# A helical minibinder against a DUF3052 domain-containing protein

Target, a DUF3052 domain-containing protein from Bacteroidota: MSEKSIAQRLFIKPGYRVALIGAPDNFIDQIGDLPEKVIITRSVGKTTNIVQAFVENKEKLIDFLDNLFKENKELIIWIAYPKGTSKIKTSINRDSISKIALENYGMKSVAMISIDEKWASIRFKFI

Starting binder, 63 residues: DEEEELRKAKGYKAEMKELVKNGKEKEADAVQQRMMKVLHDSDSKEVWKIMEEVNVIYQEFIQ

Structure prediction before any mutation:
């Protein structure tokens, strides 16, 4: 049996609307096979089930968090950031993202996955 | 080093299983937070695999 796909590890289910924000060009290929009737969008809407954002720096993190729909309490929120071993120069990491999300946006980190050698992703829930 | 990180990851998994079995939500949350803080920079695929297993145990518990 194959290892779990990125889609499975992100909790993407049949019929889900999945927003990808700032994703690398190859990310859709990395996700693997999508469940039936999944719709990929490039912005978060009222019916979005999951958002996977990619932020390379604090400016992109703040921009994403400022524009996130707080009214959708059922939204599954994933924020990907460059691992410390990536070639991307950045001032953010797991600790700084988690601190900003909690203190300024009321969001608690609850899980992490490794997407690849370059990106890790943190799941957040509103408190 | 990777051996030390694997020992920690396996320890977190064992601790999480016990806490969830006993309904210790605050303690389970504390273990989850500590694991993520300690192991997030690992370059080991096996460490990440264990950490993701712990994530599933914890997420199913707190639903």
């Amino acid at each position: 049996m194959s290892e779990k796909s990125i889609a499975q590890r992100l909790f993407i289910k049949p019929g889900y609307r999945v927003a990808l924000i700032g994703a690398p060009d190859n990310f859709i290929d990395q996700i693997g096979d999508l469940p039936e009737k999944v719709i990929i969008t490039r912005s978060v809407g009222k019916t979005t089930n999951i958002v996977q954002a990619f932020v390379e720096n604090k400016e992109k993190l703040i921009d994403f968090l400022d524009n996130l729909f707080k009214e959708n309490k059922e939204l599954i929120i994933w924020i990907a950031y460059p691992k410390g071993t990536s070639k991307i120069k950045t001032s953010i990491n797991r600790d700084s993202i988690s601190k900003i999300a909690l203190e300024n946006y009321g969001m608690k980190s609850v899980a992490m996955i490794s997407i690849d050698e370059k990106w890790a992703s943190i799941r957040f829930k509103f408190i | 080093d990777e051996e030390e990180e694997l020992r920690k990851a396996k320890g977190y998994k064992a601790e999480m299983k016990e806490l969830v079995k006993n309904g210790k939500e605050k303690e389970a949350d504390a273990v989850q937070q500590r694991m993520m803080k300690v192991l997030h920079d690992s370059d080991s695929k096996e460490v990440w695999k264990i950490m993701e297993e712990v994530n599933v145990i914890y997420q199913e518990f707190i639903q």

The site centered on the target strand from K108 to S114, which offered both exposed backbone groups and nonpolar side chains, with charged residues nearby. From the binder's helix 2, Q32 and Q33 hydrogen-bonded to the strand's backbone and M36 lay along it, while D29 and K37 formed salt bridges with target K108 and D95. Binder H40, in the following loop, rested against target R94 and M112. Helix 3 supplied W48, E52, N55 and Q59.

All structures and binding outcomes here came from computation, and none was measured. Each candidate was compared with the reference, the best design up to that point, and its replacements were carried forward only if it became the new reference.

## Along the target strand

The first candidate carried W48F, and predicted affinity fell. In helix 3, the tryptophan had spread across target K83, M112, I113, S114 and A120. With phenylalanine, the binder could not be placed reliably. The smaller ring probably covered too little of this broad patch.

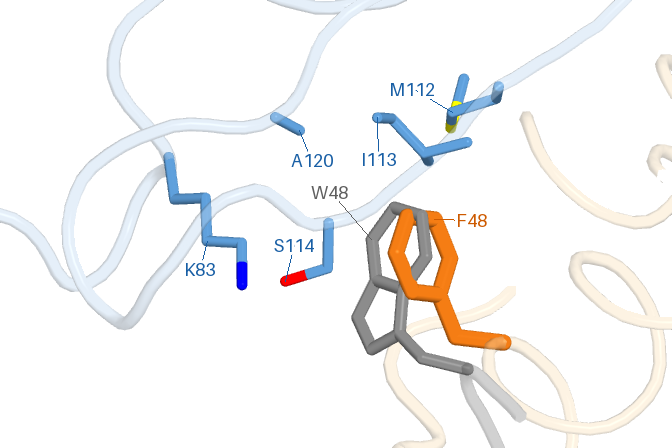
W48F beside target K83, M112, I113, S114 and A120, with the old side chain gray, the new one orange and target residues blue. In every panel, a dashed line is a polar contact in that particular model; the discussion ignores those that don't recur across predictions.

Q32M with E52R also lowered predicted affinity. Binder Q32 had hydrogen-bonded to the backbone of target V110. E52 had formed a salt bridge with target R9, leaned on I113 and hydrogen-bonded to the backbone of S114. No dependable complex emerged. Arginine would put a positive charge beside R9, a plausible cause, although methionine also gave up a hydrogen bond.

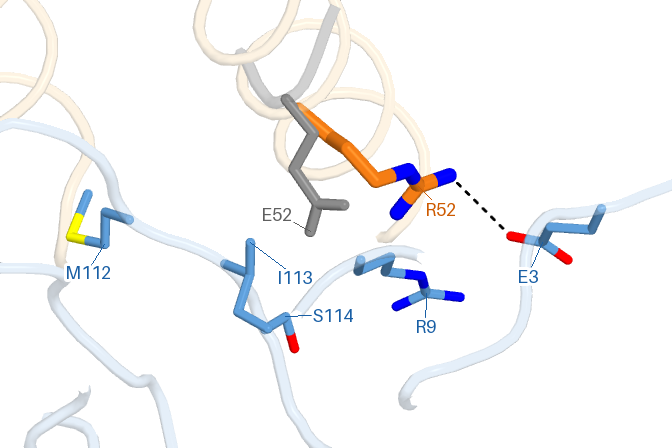
E52R among target E3, R9, M112, I113 and S114.

With D29E and N55Q, predicted affinity rose, and this candidate became the reference. Each replacement lengthened a side chain by one methylene while preserving its functional group. E29 kept the salt bridge to target K108. Q55 retained the asparagine's contact with target A111 and its hydrogen bond to the M112 backbone, and now also rested against M112. The pairing left open which replacement helped.

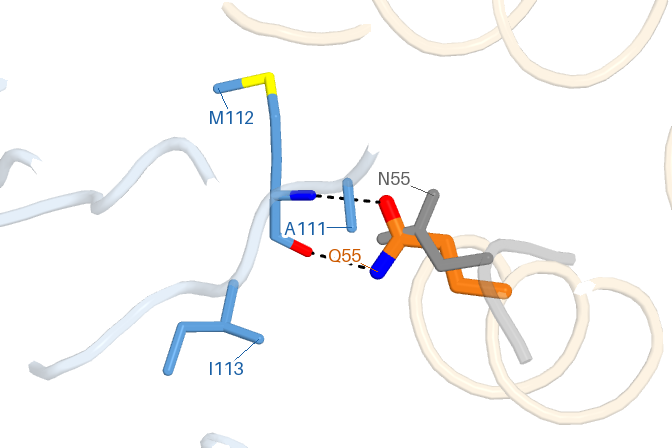
N55Q near target A111, M112 and I113.

K37Y and E52D together brought a steep fall in predicted affinity. Binder K37 had paired with target D95, though it also sat near the like charge of R94, and tyrosine would remove both interactions. Aspartate kept the charge at position 52 but shortened its reach toward target R9 and S114. The binding arrangement was uncertain, and either change could have contributed.

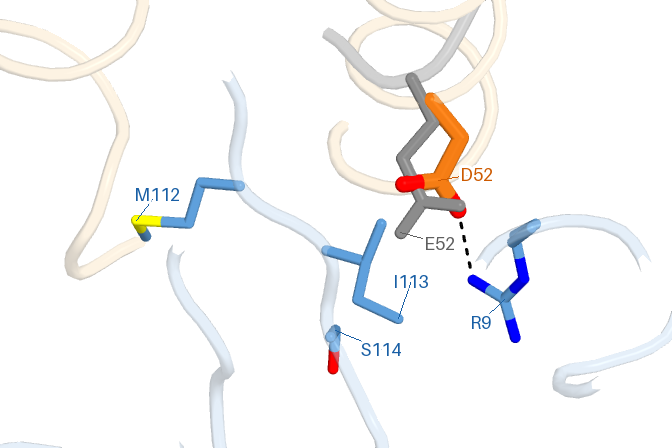
E52D with target R9, M112, I113 and S114.

## The end of helix 3 and the interface beside it

Predicted affinity rose with Q59L and E60P, and both entered the reference. Binder Q59 had by then been lying against target F11 and hydrogen-bonding to R123. Leucine lost that bond but stayed against F11, a suitable aromatic partner for a nonpolar side chain. Position 60 had no persistent target contact before or after, but the backbone of binder I62 gained a hydrogen bond to target K125. Proline, which disrupts helices, may have reshaped the end of the chain, though its effect was not separated from the leucine's.

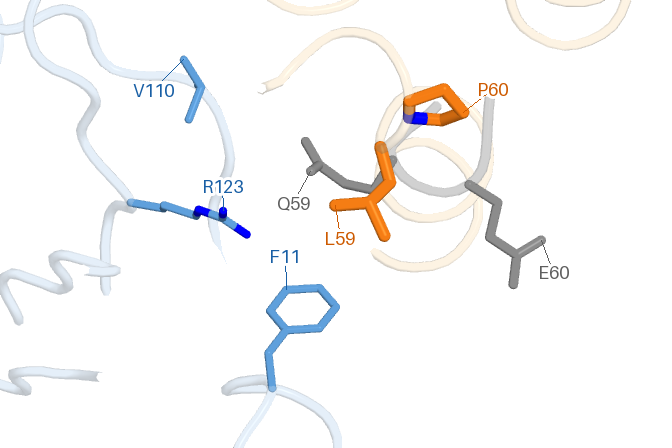
Q59L and E60P, shown with target F11, V110 and R123.

The next candidate combined M36T with W48F, and predicted affinity dropped sharply. Binder M36 had stretched over target V110, A111 and M112, next to the patch covered by W48. No reliable pose was found. Short, polar threonine would be expected to leave part of that surface uncovered, but W48F had already been unfavorable alone, so the cost of M36T remained unclear.

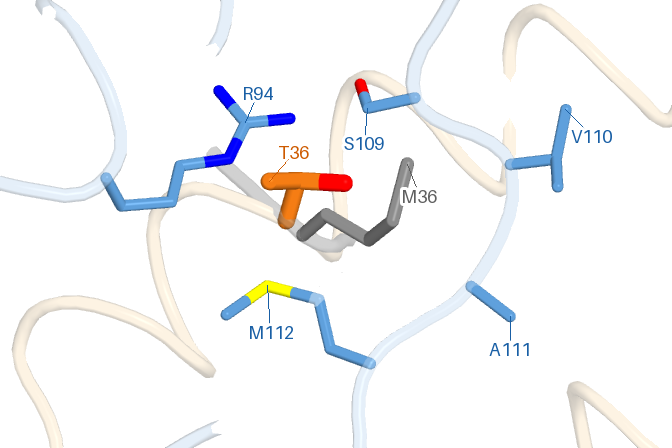
M36T, laid onto the earlier design's pose, with target R94, S109, V110, A111 and M112.

For Q33M with I62N, the fall in predicted affinity was large. Binder Q33 had hydrogen-bonded to the backbone of target S109, whereas methionine lay against K108 without that bond. I62 had nestled against target V110, but asparagine only grazed it, and the backbone bond to K125 disappeared. A polar contact had been lost to a nonpolar residue and a nonpolar contact to a polar one, and either mismatch may have mattered.

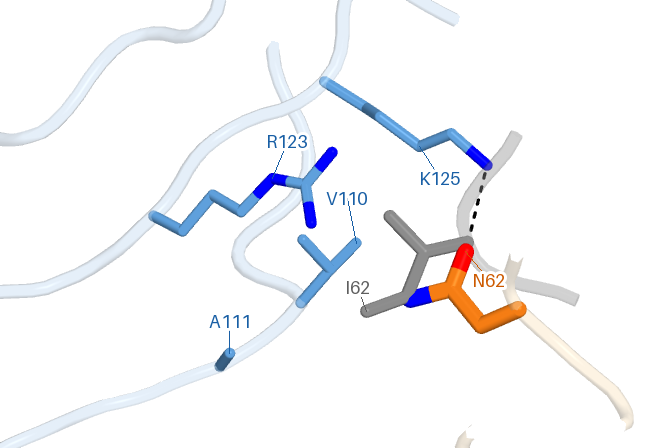
I62N near target V110, A111, R123 and K125.

W48V on its own cut predicted affinity severely and left the binder without a trustworthy placement. Valine is hydrophobic, but far too small to span the target surface from K83 to A120 as tryptophan had. Taken with W48F, this suggested that the position needed a broad side chain as well as a nonpolar one.

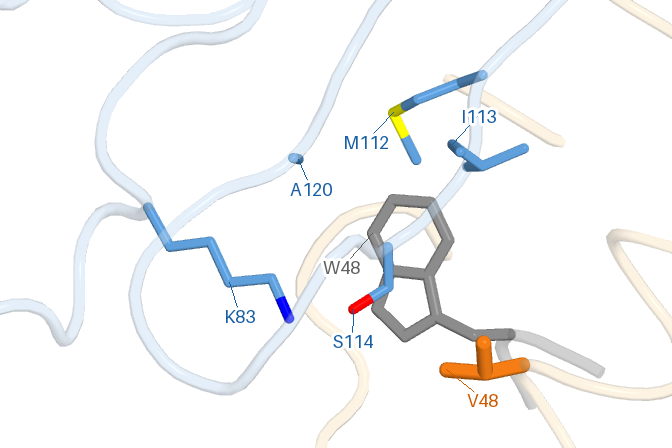
W48V facing target K83, M112, I113, S114 and A120.

## Between target R9 and K125

Predicted affinity fell far below the reference with E52W and Q63H. Binder Q63, the terminal residue, had only brushed target K125, whereas E52 had linked R9 to the strand. The new complex could not be modeled with confidence. Tryptophan was the likelier cause, since it added bulk and removed the carboxylate that had paired with R9.

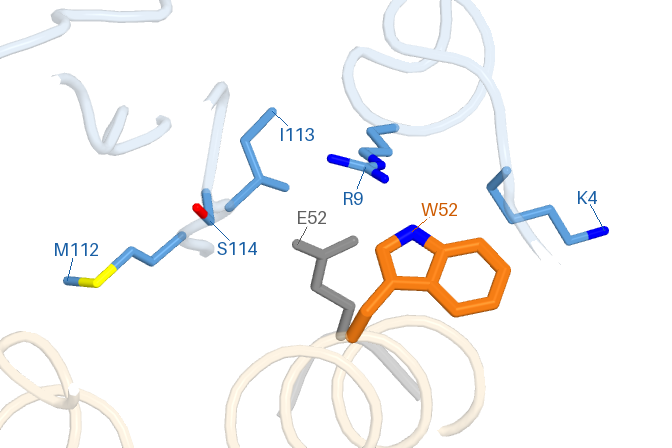
E52W among target K4, R9, M112, I113 and S114.

A candidate with Q33L and L59R likewise showed a large fall in predicted affinity. Leucine at 33 could not supply the side-chain hydrogen bond to the target S109 backbone. Arginine at 59 replaced a nonpolar partner of target F11 with a positive charge in the vicinity of R123. Both were plausible liabilities, but the pose was too uncertain to distinguish them.

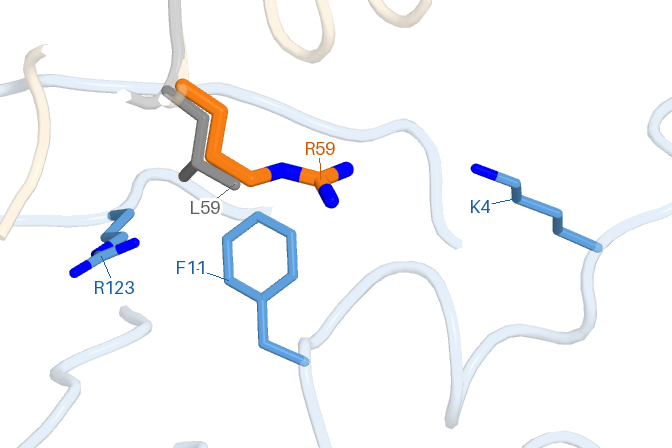
L59R with target K4, F11 and R123.

When Q55R was paired with F61N, predicted affinity plunged. Binder Q55 had fitted against target A111 and M112 and bonded to the M112 backbone, while F61 had no lasting target contact. No clear binding mode remained. Arginine may have been too long, or poorly suited to a site flanked by target R9 and R123. Losing phenylalanine might also have disturbed the binder's own fold.

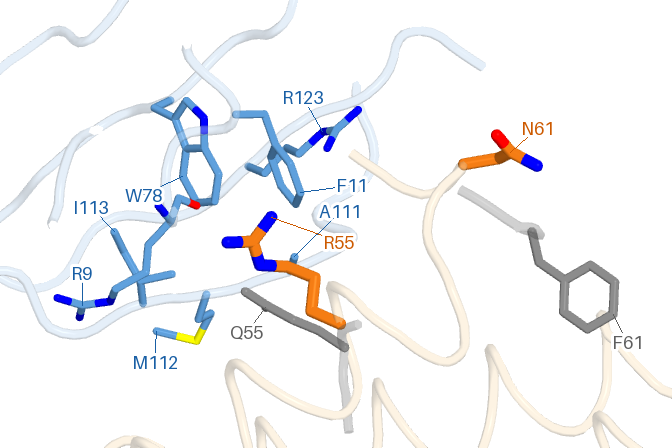
Q55R and F61N, laid onto the earlier design's pose, with target R9, F11, A111, M112 and R123 among the residues drawn.

E52I with I62Q lowered predicted affinity greatly, and the binder adopted a different pose. I52 now lay against target I28, L34 and I40. Q62 rested on target T41 and R42 and hydrogen-bonded to the backbone of I40 and R42. The former contacts of these positions, including those with target R9 and V110, were gone. The new ones probably reflected loss of the original fit more than discovery of a useful site.

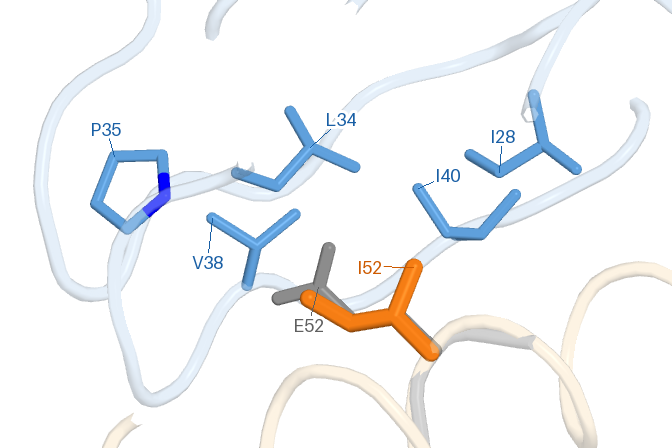
E52I with target I28, L34, P35, V38 and I40, the old binder laid onto the new pose.

## Helix 3 opposite target A111 to S114

Q55N restored the starting residue, and predicted affinity rose, making this candidate the reference. Asparagine kept the contact with target A111 and the hydrogen bond to the M112 backbone, giving up only glutamine's extra packing against M112. The contacts did not explain the gain, though a shorter amide might make the same bond with less loss of flexibility. The result hinted that D29E had driven the earlier paired improvement, but the end of helix 3 had changed in the meantime.

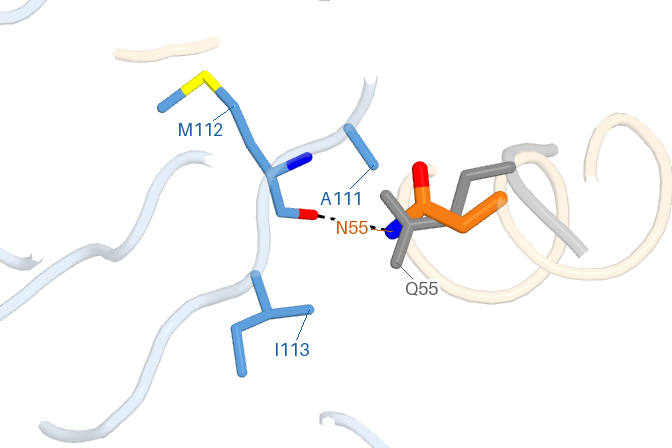
Q55N near target A111, M112 and I113.

The single replacement E52M produced a large fall in predicted affinity, with no credible pose. Methionine has roughly the reach of glutamate, but it cannot form a salt bridge with target R9 and is a poor hydrogen-bond partner for the S114 backbone. This was the most direct evidence that the carboxylate mattered.

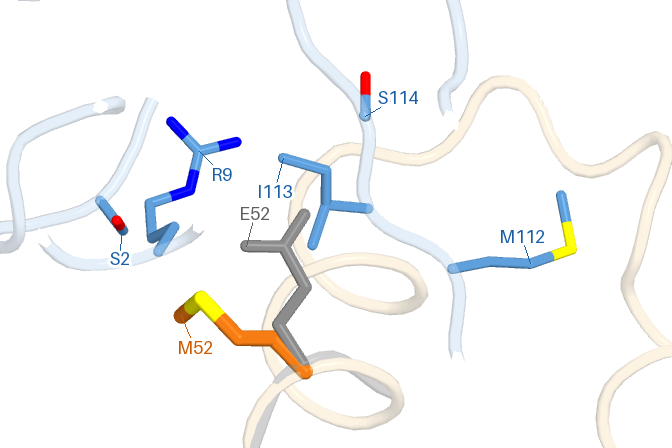
E52M, laid onto the earlier design's pose, with target S2, R9, M112, I113 and S114.

With E52D and F61Y, predicted affinity again fell steeply. Binder position 61 skimmed target K125 with either ring. D52 still formed a salt bridge with target R9 and lay against it, but lost both the I113 contact and the S114 backbone bond. Although F61Y was not tested separately, charge alone appeared insufficient at 52, where glutamate's length seemed to let it engage R9 and the strand together.

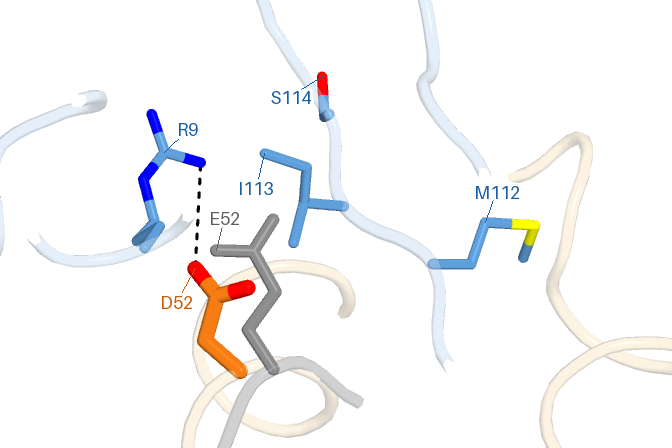
E52D beside target R9, M112, I113 and S114.

## Around target F11 and V110

N55V and L59F sent predicted affinity sharply down. Valine touched target F11 and A111 but could not reproduce asparagine's hydrogen bond to the M112 backbone. Phenylalanine at 59 lay against F11, as leucine had. The lost bond was the most visible explanation, because covering a backbone polar group without a partner is costly, but the bulkier ring may also have fitted poorly.

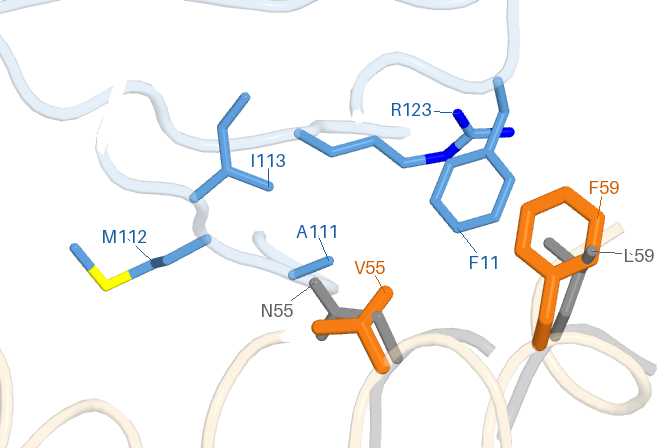
N55V and L59F with target F11, A111, M112, I113 and R123.

Q32M with K49A raised predicted affinity, and both were retained. Methionine gave up the hydrogen bond to the target V110 backbone and made only slight contact with that residue. Position 49, in helix 3, had no sustained target contact as lysine or alanine. The added contacts lay elsewhere: binder N55 reached target F11, and L59 settled against V110 and A111. Helix 3 may have seated more closely, or alanine may have stabilized it, but neither replacement could be credited alone. The tolerance of M32 also pointed to E52R as the likelier cause of their earlier joint decline.

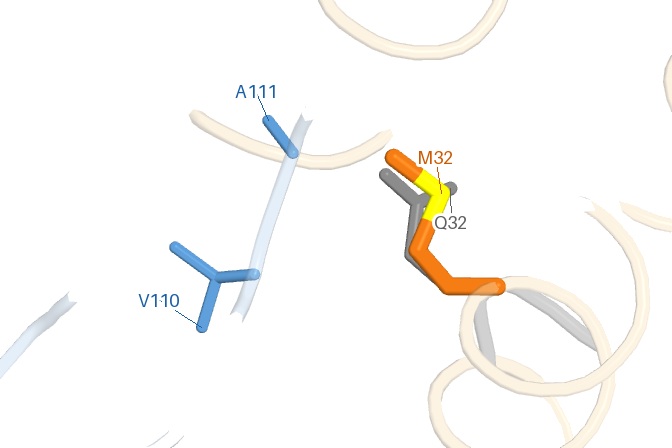
Q32M beside target V110 and A111.

## The complete interface

This last reference was the best design overall. It differed from the start by D29E, Q32M, K49A, Q59L and E60P, its predicted affinity was far higher, and its interface was modeled with confidence.

Final binder: DEEEELRKAKGYKAEMKELVKNGKEKEAEAVMQRMMKVLHDSDSKEVWAIMEEVNVIYLPFIQ

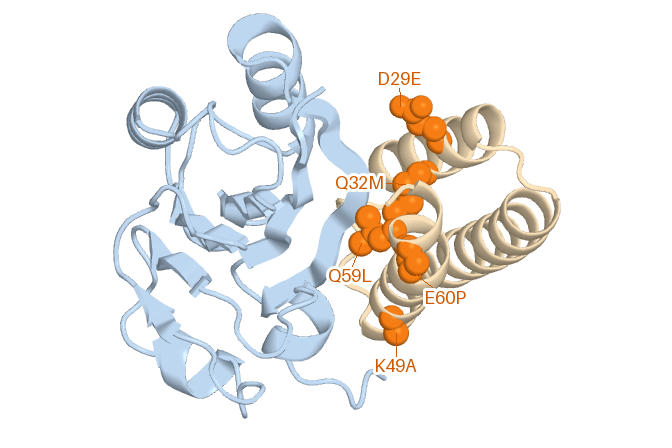
The whole final complex, with the target pale blue, the binder pale orange and the side chains that differ from the start as orange spheres.

The predictions favored a binder that covered the target strand with nonpolar side chains while pairing its backbone with well-placed polar ones. The clearest preferences were at three binder positions: a broad tryptophan at 48 over target M112 to S114, a glutamate at 52 joining R9 to the S114 backbone, and an asparagine at 55, preferred to glutamine, bonding to the M112 backbone.

Other features of the favored design rested on paired replacements. These were a long nonpolar M36 over the strand, leucine at 59 against target F11, V110 and A111, isoleucine at 62 against V110, and an amide at 33 for the S109 backbone. At the edges, binder E29 and K37 complemented target K108 and D95. Binder H40 was never varied, and the hydrogen bond from position 32 appeared dispensable.

The predictions argued against shrinking W48 and against shortening, neutralizing or reversing the charged side chain at 52. More tentatively, they disfavored arginine at 55 or 59, nonpolar residues in place of the amides at 33 and 55, and polar residues at 36 or 62.